The target is a WYL domain-containing protein from Candidatus Aeolococcaceae, or possibly one domain of it: MPTHDVTRVIESAVGERQVLRVTYAALDGTTATIEVEPLAIRFNKSKHRVLWVWSRRHGHVEELLWDGIEGAVPTGENFAPRPWIEPES

The starting binder is an antibody Fv, its heavy (H:) and light (L:) chains each numbered sequentially: VH: QVQLVQSGAEVKKPGSSVKVSCKASGGSFSSYAISWVRQAPGQGLEWMGGIIIILGTANYAQKFQGRVTITADESTSTAYMELSSLRSEDTAVYYCARSSEAFDGWLSIWGQGTMVTVSS VL: DIQMTQSPSTLSASVGDRVTITCRASRDIDFLLAWYQQKPGKAPKLLIYFADDLESGVPSRFSGSGSGTEFTLTISSLQPDDFATYYCQQFYDYYLLTFGGGTKVEIK

The two are predicted to dock like this:
Amino acid sequence: MPTHDVTRVIESAVGERQVLRVTYAALDGTTATIEVEPLAIRFNKSKHRVLWVWSRRHGHVEELLWDGIEGAVPTGENFAPRPWIEPES
Amino acid sequence: QVQLVQSGAEVKKPGSSVKVSCKASGGSFSSYAISWVRQAPGQGLEWMGGIIIILGTANYAQKFQGRVTITADESTSTAYMELSSLRSEDTAVYYCARSSEAFDGWLSIWGQGTMVTVSS
Amino acid sequence: DIQMTQSPSTLSASVGDRVTITCRASRDIDFLLAWYQQKPGKAPKLLIYFADDLESGVPSRFSGSGSGTEFTLTISSLQPDDFATYYCQQFYDYYLLTFGGGTKVEIK
Repeated sequence: MPTHDVTRVIESAVGERQVLRVTYAALDGTTATIEVEPLAIRFNKSKHRVLWVWSRRHGHVEELLWDGIEGAVPTGENFAPRPWIEPES
Repeated sequence: QVQLVQSGAEVKKPGSSVKVSCKASGGSFSSYAISWVRQAPGQGLEWMGGIIIILGTANYAQKFQGRVTITADESTSTAYMELSSLRSEDTAVYYCARSSEAFDGWLSIWGQGTMVTVSS
Repeated sequence: DIQMTQSPSTLSASVGDRVTITCRASRDIDFLLAWYQQKPGKAPKLLIYFADDLESGVPSRFSGSGSGTEFTLTISSLQPDDFATYYCQQFYDYYLLTFGGGTKVEIK
């Protein structure tokens, strides 16, 4: 579950298109730090709150479970919008 | 129990402003969002805007842009809606309502409503 | 702007009738829709969220369905307590909400 400070960082990064380094605890108990382009805070098809991100490594949109986000720090890089991507289900 | 209690009825003249308060009790005030929804007599529900408390960010329906200001005071657990340049068409019941979480969009708890009458 | 259109605007029905109310979105809103009941002189009451999830304490005769642009609220057997006005509301963007125009369910 992200703190108030982490939540503010994420929302600002979505609005200003800032690349984030996110500390993420997956459901399998592993924790990783990943660089993402944050696109939107939304609900997935299973009705879980997620951060929709573009994965630069995999070249597609992925979802991070909101409750698994433990930290977020801007990298100092901004990203351009991808007009073929929509932050919707 | 979570409750939203609104300020009392107001009678206003055209051209003036009104500020309605919405005091939350129970739970963590900063954990959710507060919306303001009005209803003119015999009419439907109209979303005016809302504030996401944790972000301090207010968003407004285009119709009310420039006339409405929505704020929150975390120290008193109170949200406010101020509507300026009042007209007779602004006569309505004004509701505050909240989500369960900051980024939820459905409104699970509603205030009792505040009647605002605008007349010459 | 996501416009929500309800139909019918008014519906006459008898106790025991099956009632169906329709809500259409101007664009795909997935399942991000809520339904409310409002009685005269009272604040609205949440019935359904996520298009088909029943709020706690809401009678099981109420159900919701749909996704994308078309949604329905169904009352399987209308009771006297159900004569009210019903509103849909989209929350596709959690920061920009809109309501439908309402459907008044009246006694026949």

Every structure and outcome here is a computational prediction about the interface, and none has been measured.

If H:Leu55Tyr and L:Asp53Arg are introduced into the starting binder, our first template, binding is predicted to weaken sharply. H:Leu55 rests against the target's Arg8 and Glu11, and L:Asp53 forms a salt bridge with its Lys47 (target residues carry no prefix). The mutant cannot be placed reliably on the target. Arginine may repel Lys47, or tyrosine may be too bulky, but this pair cannot tell us which. The template stays unchanged until a mutant beats it.

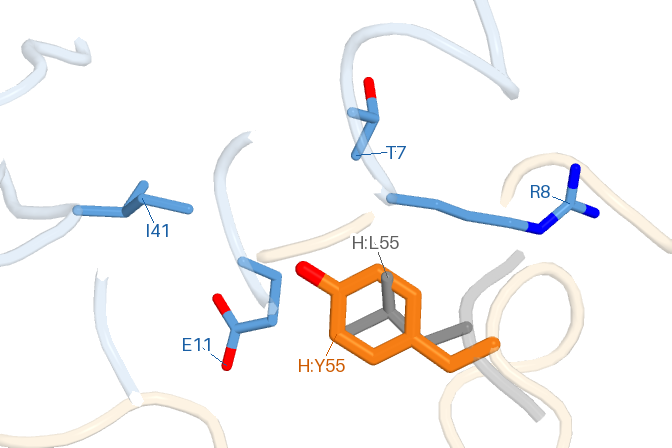
H:Leu55Tyr is overlaid on the template's pose near Thr7, Arg8, Glu11 and Ile41, with the old side chain gray, the new one orange and target residues blue. Throughout, dashed lines are the polar contacts of just the one model drawn; the description keeps to bonds found in a majority of the models.

In this model, L:Asp52Glu appears to leave the binder no better or worse at binding. Aspartate makes a salt bridge with Lys47, whereas the longer glutamate only grazes it. Losing that bridge seems to cost little, perhaps because the charge is retained and L:Asp53 is next door.

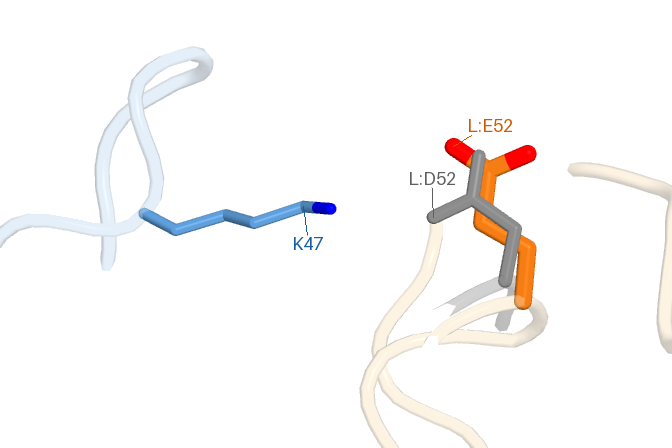
L:Asp52Glu is shown beside the target's Lys47.

As a result of L:Asp30Tyr and L:Tyr94Phe, predicted affinity is neither gained nor lost. L:Tyr30 reaches Glu86, where the aspartate had no steady partner. L:Phe94 still lies against Ile41 but, lacking a hydroxyl, loses the hydrogen bond to Glu11. L:Tyr95 bonds to Glu11 instead, and L:Tyr92 settles against Arg42, so gains may be offsetting the loss. Neither swap is kept.

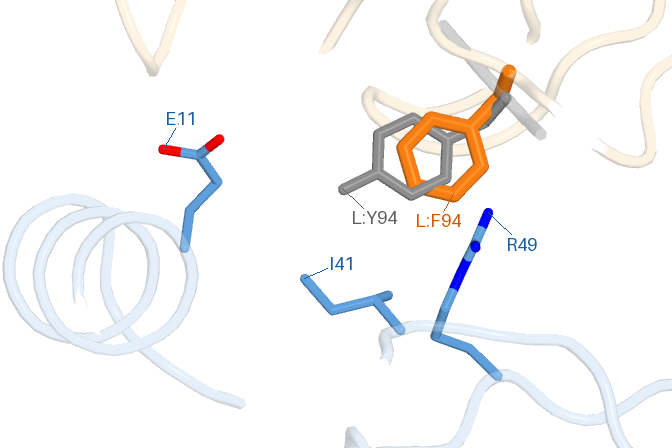
L:Tyr94Phe is shown with the target's Glu11, Ile41 and Arg49.

When H:Ile54Leu is introduced, the modelled complex is tighter. Both residues sit against His4 and Thr7 on a target helix and make a backbone hydrogen bond to Arg8, so the contacts do not explain the gain. Leucine branches farther from the backbone, which may let it fit the same surface more comfortably. This mutant becomes the template.

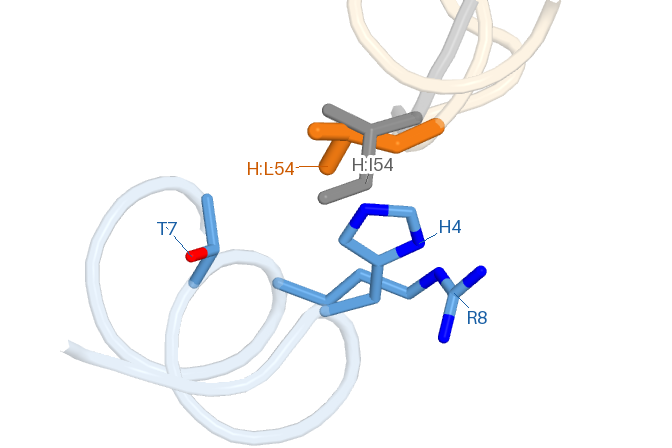
H:Ile54Leu is shown against the target's His4, Thr7 and Arg8.

If L:Phe31Leu is introduced, binding is expected to become far weaker. The phenylalanine lies across Asn44, Lys45 and Lys47, and with leucine the model finds no convincing way to seat the binder. A flat ring offers a broad surface to the hydrocarbon stems of lysines, and a smaller, branched side chain probably cannot replace it.

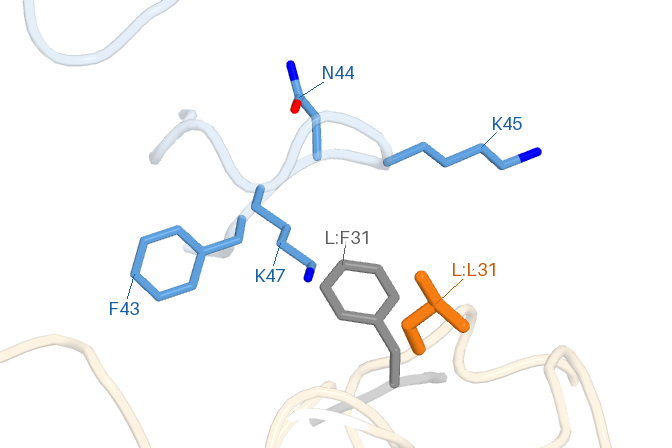
L:Phe31Leu is shown with the target's Phe43, Asn44, Lys45 and Lys47.

In this model, H:Phe103Leu with L:Leu32Tyr appears to leave the binder better at binding. H:Phe103 touched Thr7, Glu11, Ile41, Arg49 and Trp66; leucine confines its packing to the hydrophobic Ile41 and Trp66 and makes a backbone hydrogen bond to Arg49. L:Tyr32 preserves the contact with Phe43 and adds a hydrogen bond to that residue's backbone. Nearby, L:Phe31 also reaches Phe43, while L:Asp53 loses its bridge to Lys47. This mutant alone cannot divide the credit, and both swaps enter the template.

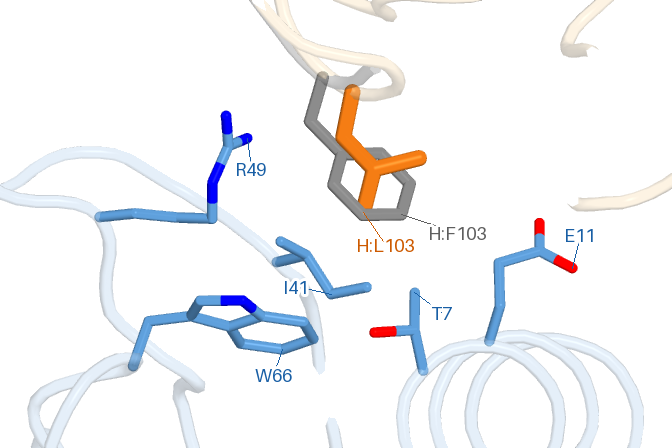
H:Phe103Leu is shown among the target's Thr7, Glu11, Ile41, Arg49 and Trp66.

As a result of L:Asp52Val and L:Asp53Leu, much of the predicted affinity is lost. In the template, L:Asp52 pairs with Lys47 and L:Asp53 only brushes it. The mutant has no trustworthy placement to inspect, but removing both carboxylates plausibly leaves the lysine's charge without a partner among greasy side chains.

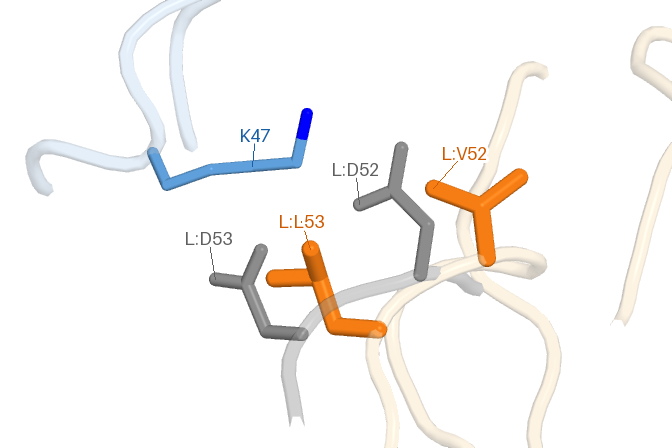
L:Asp52Val and L:Asp53Leu are shown beside the target's Lys47.

When H:Ser30Gly and L:Asp53Glu are introduced, the modelled complex is about as tight as before. H:30 skims His4 and L:53 skims Lys47, both before and after the swaps. Such marginal contacts seem to tolerate modest changes, here with the negative charge preserved. Neither swap is carried forward.

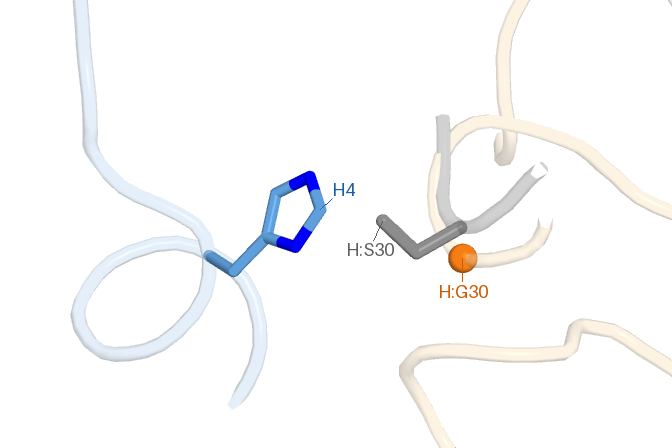
H:Ser30Gly is shown near the target's His4.

If H:Leu103Phe is introduced, restoring the original residue, binding is predicted to weaken. Phenylalanine retains the contacts with Ile41 and Trp66 and the backbone bond to Arg49, and adds packing against Thr7, Glu11 and Arg49. Touching more of the target need not mean fitting it better, and the ring may crowd those polar neighbours. Because L:Tyr32 stays in place, this mutant isolates a benefit of leucine at H:103.

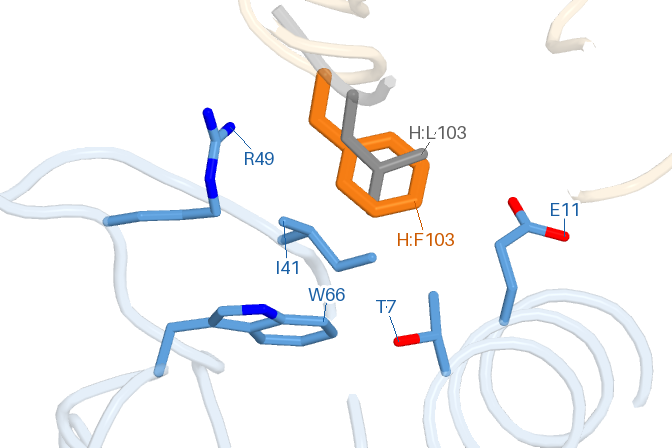
H:Leu103Phe is shown among the target's Thr7, Glu11, Ile41, Arg49 and Trp66.

In this model, the reversions H:Leu54Ile and L:Tyr32Leu appear to leave the binder worse at binding. H:54 keeps its contacts, while L:Leu32 still meets Phe43 but no longer hydrogen bonds to its backbone. L:Tyr92 also loses a backbone hydrogen bond to Arg42, and new packing elsewhere on Thr7, Lys47 and Arg49 does not compensate. Isoleucine was already the poorer choice at H:54, so the share due to L:32 is uncertain.

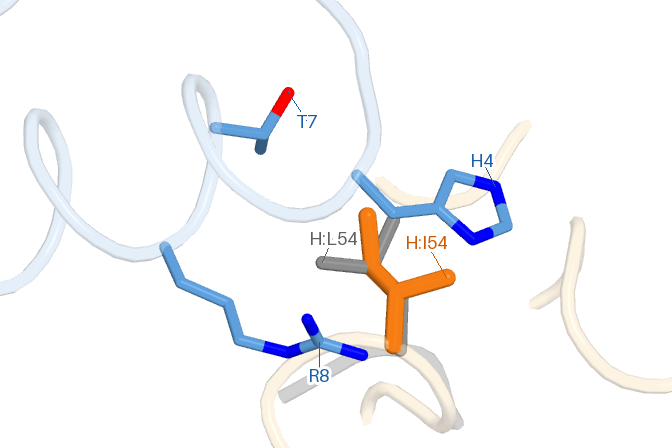
H:Leu54Ile is shown against the target's His4, Thr7 and Arg8.

As a result of L:Tyr92Lys, predicted affinity falls. Tyrosine leans on Arg42 and makes a backbone hydrogen bond to it, whereas lysine holds no lasting contact with the target. Repulsion between the two positive side chains is a likely cause. L:Asp53 regains its salt bridge with Lys47, but that is not enough.

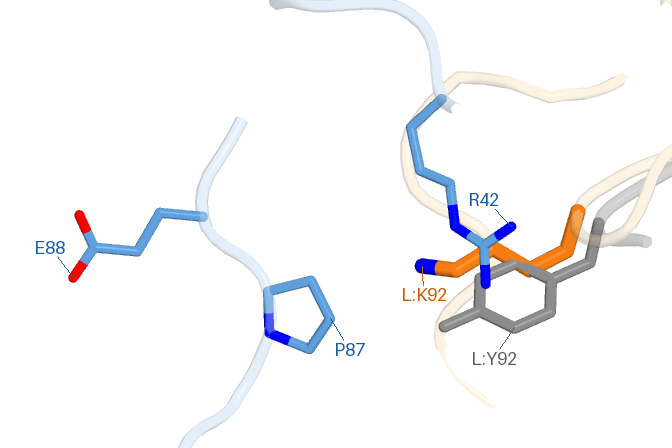
L:Tyr92Lys is shown with the target's Arg42, Pro87 and Glu88.

When L:Phe50Leu and L:Tyr92Asn are introduced, the computed complex is tighter. L:Leu50 keeps the packing against Phe43 and Lys47 and adds a backbone hydrogen bond to Lys47. L:Asn92 keeps the backbone bond to Arg42 and trades ring packing for a further hydrogen bond, a natural role for a neutral amide beside arginine. L:Asp53 recovers its bridge to Lys47, while L:Asp93 loses one to Arg42. Either swap or both could account for the gain, and both join the template.

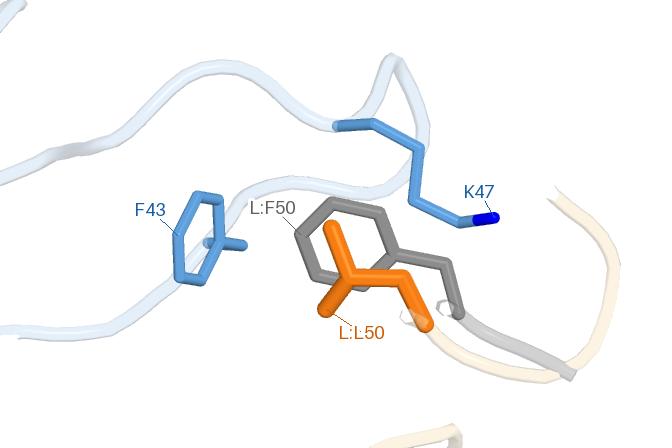
L:Phe50Leu is shown beside the target's Phe43 and Lys47.

If H:Ser30Leu and L:Leu50Ile are introduced, binding is expected to weaken greatly. H:30 merely shifts its glancing contact from His4 to Arg8, and L:Ile50 reproduces leucine's packing on Phe43 and Lys47, along with its backbone hydrogen bond. These contacts do not account for so large a loss, and neither swap can be singled out.

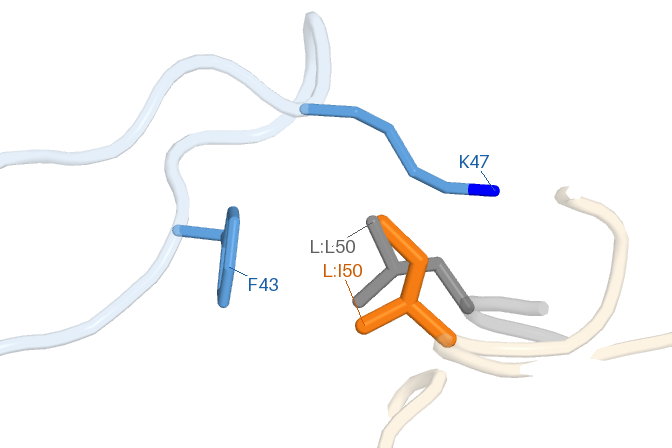
L:Leu50Ile is shown beside the target's Phe43 and Lys47.

In this model, H:Leu103Ile with L:Tyr94Phe appears to leave the binder far worse at binding. In the template, H:Leu103 nestles against Ile41 and Trp66 and L:Tyr94 hydrogen bonds to Glu11; the mutant yields no dependable bound structure. L:Tyr94Phe was tolerated earlier, which casts some suspicion on isoleucine's branching close to the backbone. However, the template and the accompanying swap were different then, so the missing hydroxyl may matter here too.

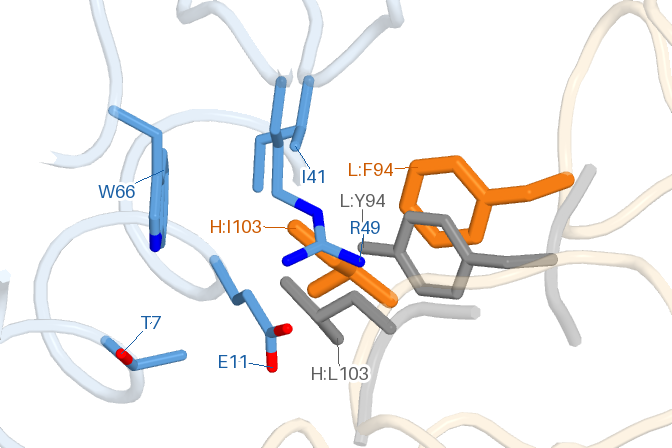
H:Leu103Ile and L:Tyr94Phe are shown with the target's Thr7, Glu11, Ile41, Arg49 and Trp66.

As a result of H:Trp106Phe and L:Leu50Glu, predicted affinity drops steeply. Both original residues press on Phe43, and L:Leu50 also engages Lys47. The mutant's position on the target is too uncertain to read contacts from. Shrinking one side chain and charging the other may strip Phe43 of its hydrophobic cover, whatever attraction glutamate has for Lys47.

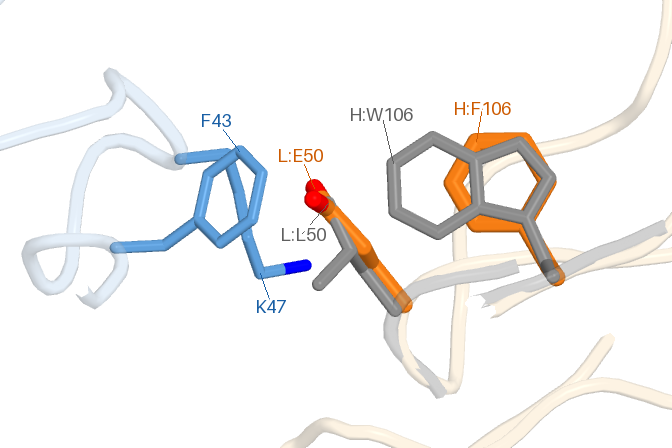
L:Leu50Glu and H:Trp106Phe are overlaid on the template's pose near the target's Phe43 and Lys47.

When H:Glu101Trp is introduced, the modelled complex is essentially no tighter or weaker. Glutamate hardly reaches Met1 and Arg49, while tryptophan spreads over Met1, Thr7, Arg49 and Trp66, and H:Ser31 gains a hydrogen bond to His4. However, H:Leu103 loses its contact with Trp66, so the new ring may be taking over surface that was already well used. The swap is not kept.

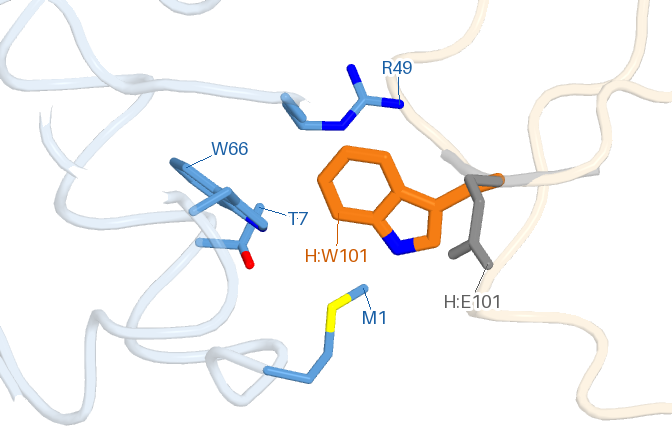
H:Glu101Trp is shown with the target's Met1, Thr7, Arg49 and Trp66.

If L:Tyr32Gln is introduced, binding is predicted to weaken severely. Tyrosine lies against Arg42 and Phe43 and hydrogen bonds to the Phe43 backbone, while glutamine scarcely meets either residue. Glutamine can form hydrogen bonds too, so the position probably needs the rigid ring, both for packing and for holding a donor in place. A new contact between L:Tyr94 and Ile41 does not make up the difference.

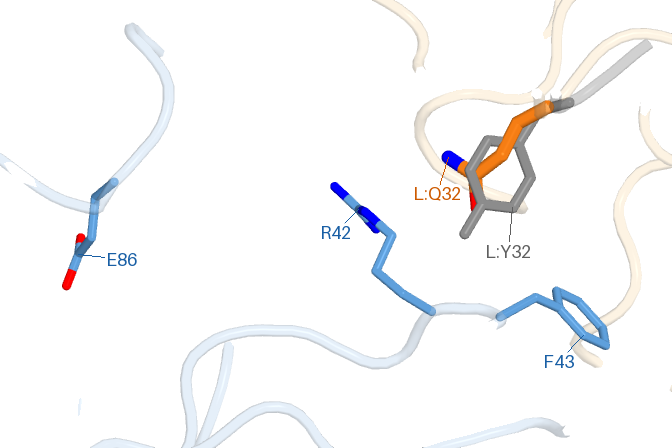
L:Tyr32Gln is shown with the target's Arg42, Phe43 and Glu86.

In this model, H:Leu103Trp with L:Leu50Val appears to leave the binder much worse at binding. H:Leu103 covers Ile41 and Trp66 and L:Leu50 covers Phe43 and Lys47, but no credible complex emerges for the mutant. Tryptophan may be too large where phenylalanine was already disfavored, and valine may be too short, though their effects cannot be separated.

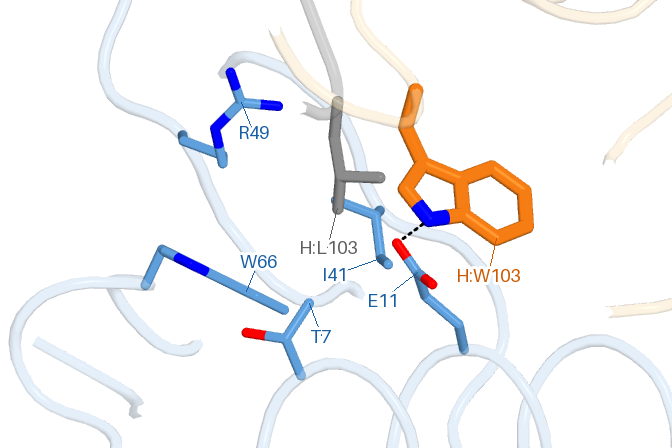
H:Leu103Trp is shown among the target's Thr7, Glu11, Ile41, Arg49 and Trp66.

The best design overall carries H:Ile54Leu, H:Phe103Leu, L:Leu32Tyr, L:Phe50Leu and L:Tyr92Asn. Its interface is modelled with confidence, and it is predicted to bind far better than the starting binder. Its sequence is: VH: QVQLVQSGAEVKKPGSSVKVSCKASGGSFSSYAISWVRQAPGQGLEWMGGIIILLGTANYAQKFQGRVTITADESTSTAYMELSSLRSEDTAVYYCARSSEALDGWLSIWGQGTMVTVSS VL: DIQMTQSPSTLSASVGDRVTITCRASRDIDFYLAWYQQKPGKAPKLLIYLADDLESGVPSRFSGSGSGTEFTLTISSLQPDDFATYYCQQFNDYYLLTFGGGTKVEIK

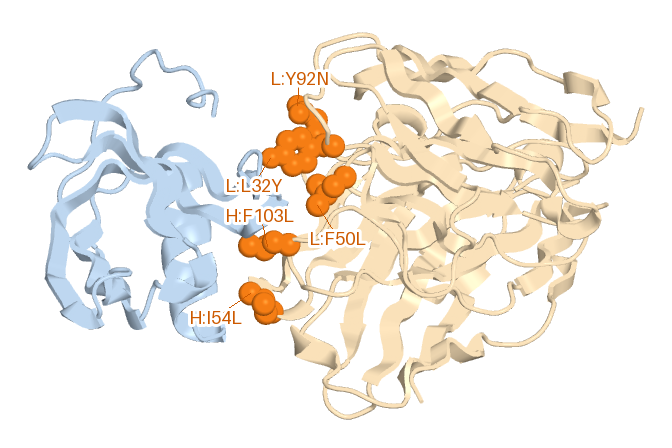
The whole final complex is shown with the target pale blue, the binder pale orange and the side chains that differ from the start as orange spheres.

The predictions favor a binder that surrounds the target's Phe43 with hydrophobic side chains: phenylalanine at L:31, leucine at L:50, tryptophan at H:106, and a tyrosine at L:32 that also bonds to the target's backbone. They prefer leucine at H:103, against Ile41 and Trp66, and at H:54, which sits with H:Leu55 on the helix bearing His4, Thr7 and Arg8. Around this packing they favor matching polar partners: negative charge at L:52 and L:53 near Lys47, and a neutral residue such as asparagine at L:92 for Arg42. The best design also pairs L:Tyr94 with Glu11, L:Asp30 with Lys45 and H:Asp104 with Arg49, though no mutant tests these individually.

The predictions argue against positive charge facing Arg42, and against giving up the ring at L:31 or L:32. On the less certain evidence of paired swaps, they also discourage basic or hydrophobic replacements for the aspartates near Lys47, and departures from leucine at L:50 or H:103, even to isoleucine. Extra bulk at H:101 or H:103 adds contacts without improving predicted binding, so choose side chains for how well they fit this surface.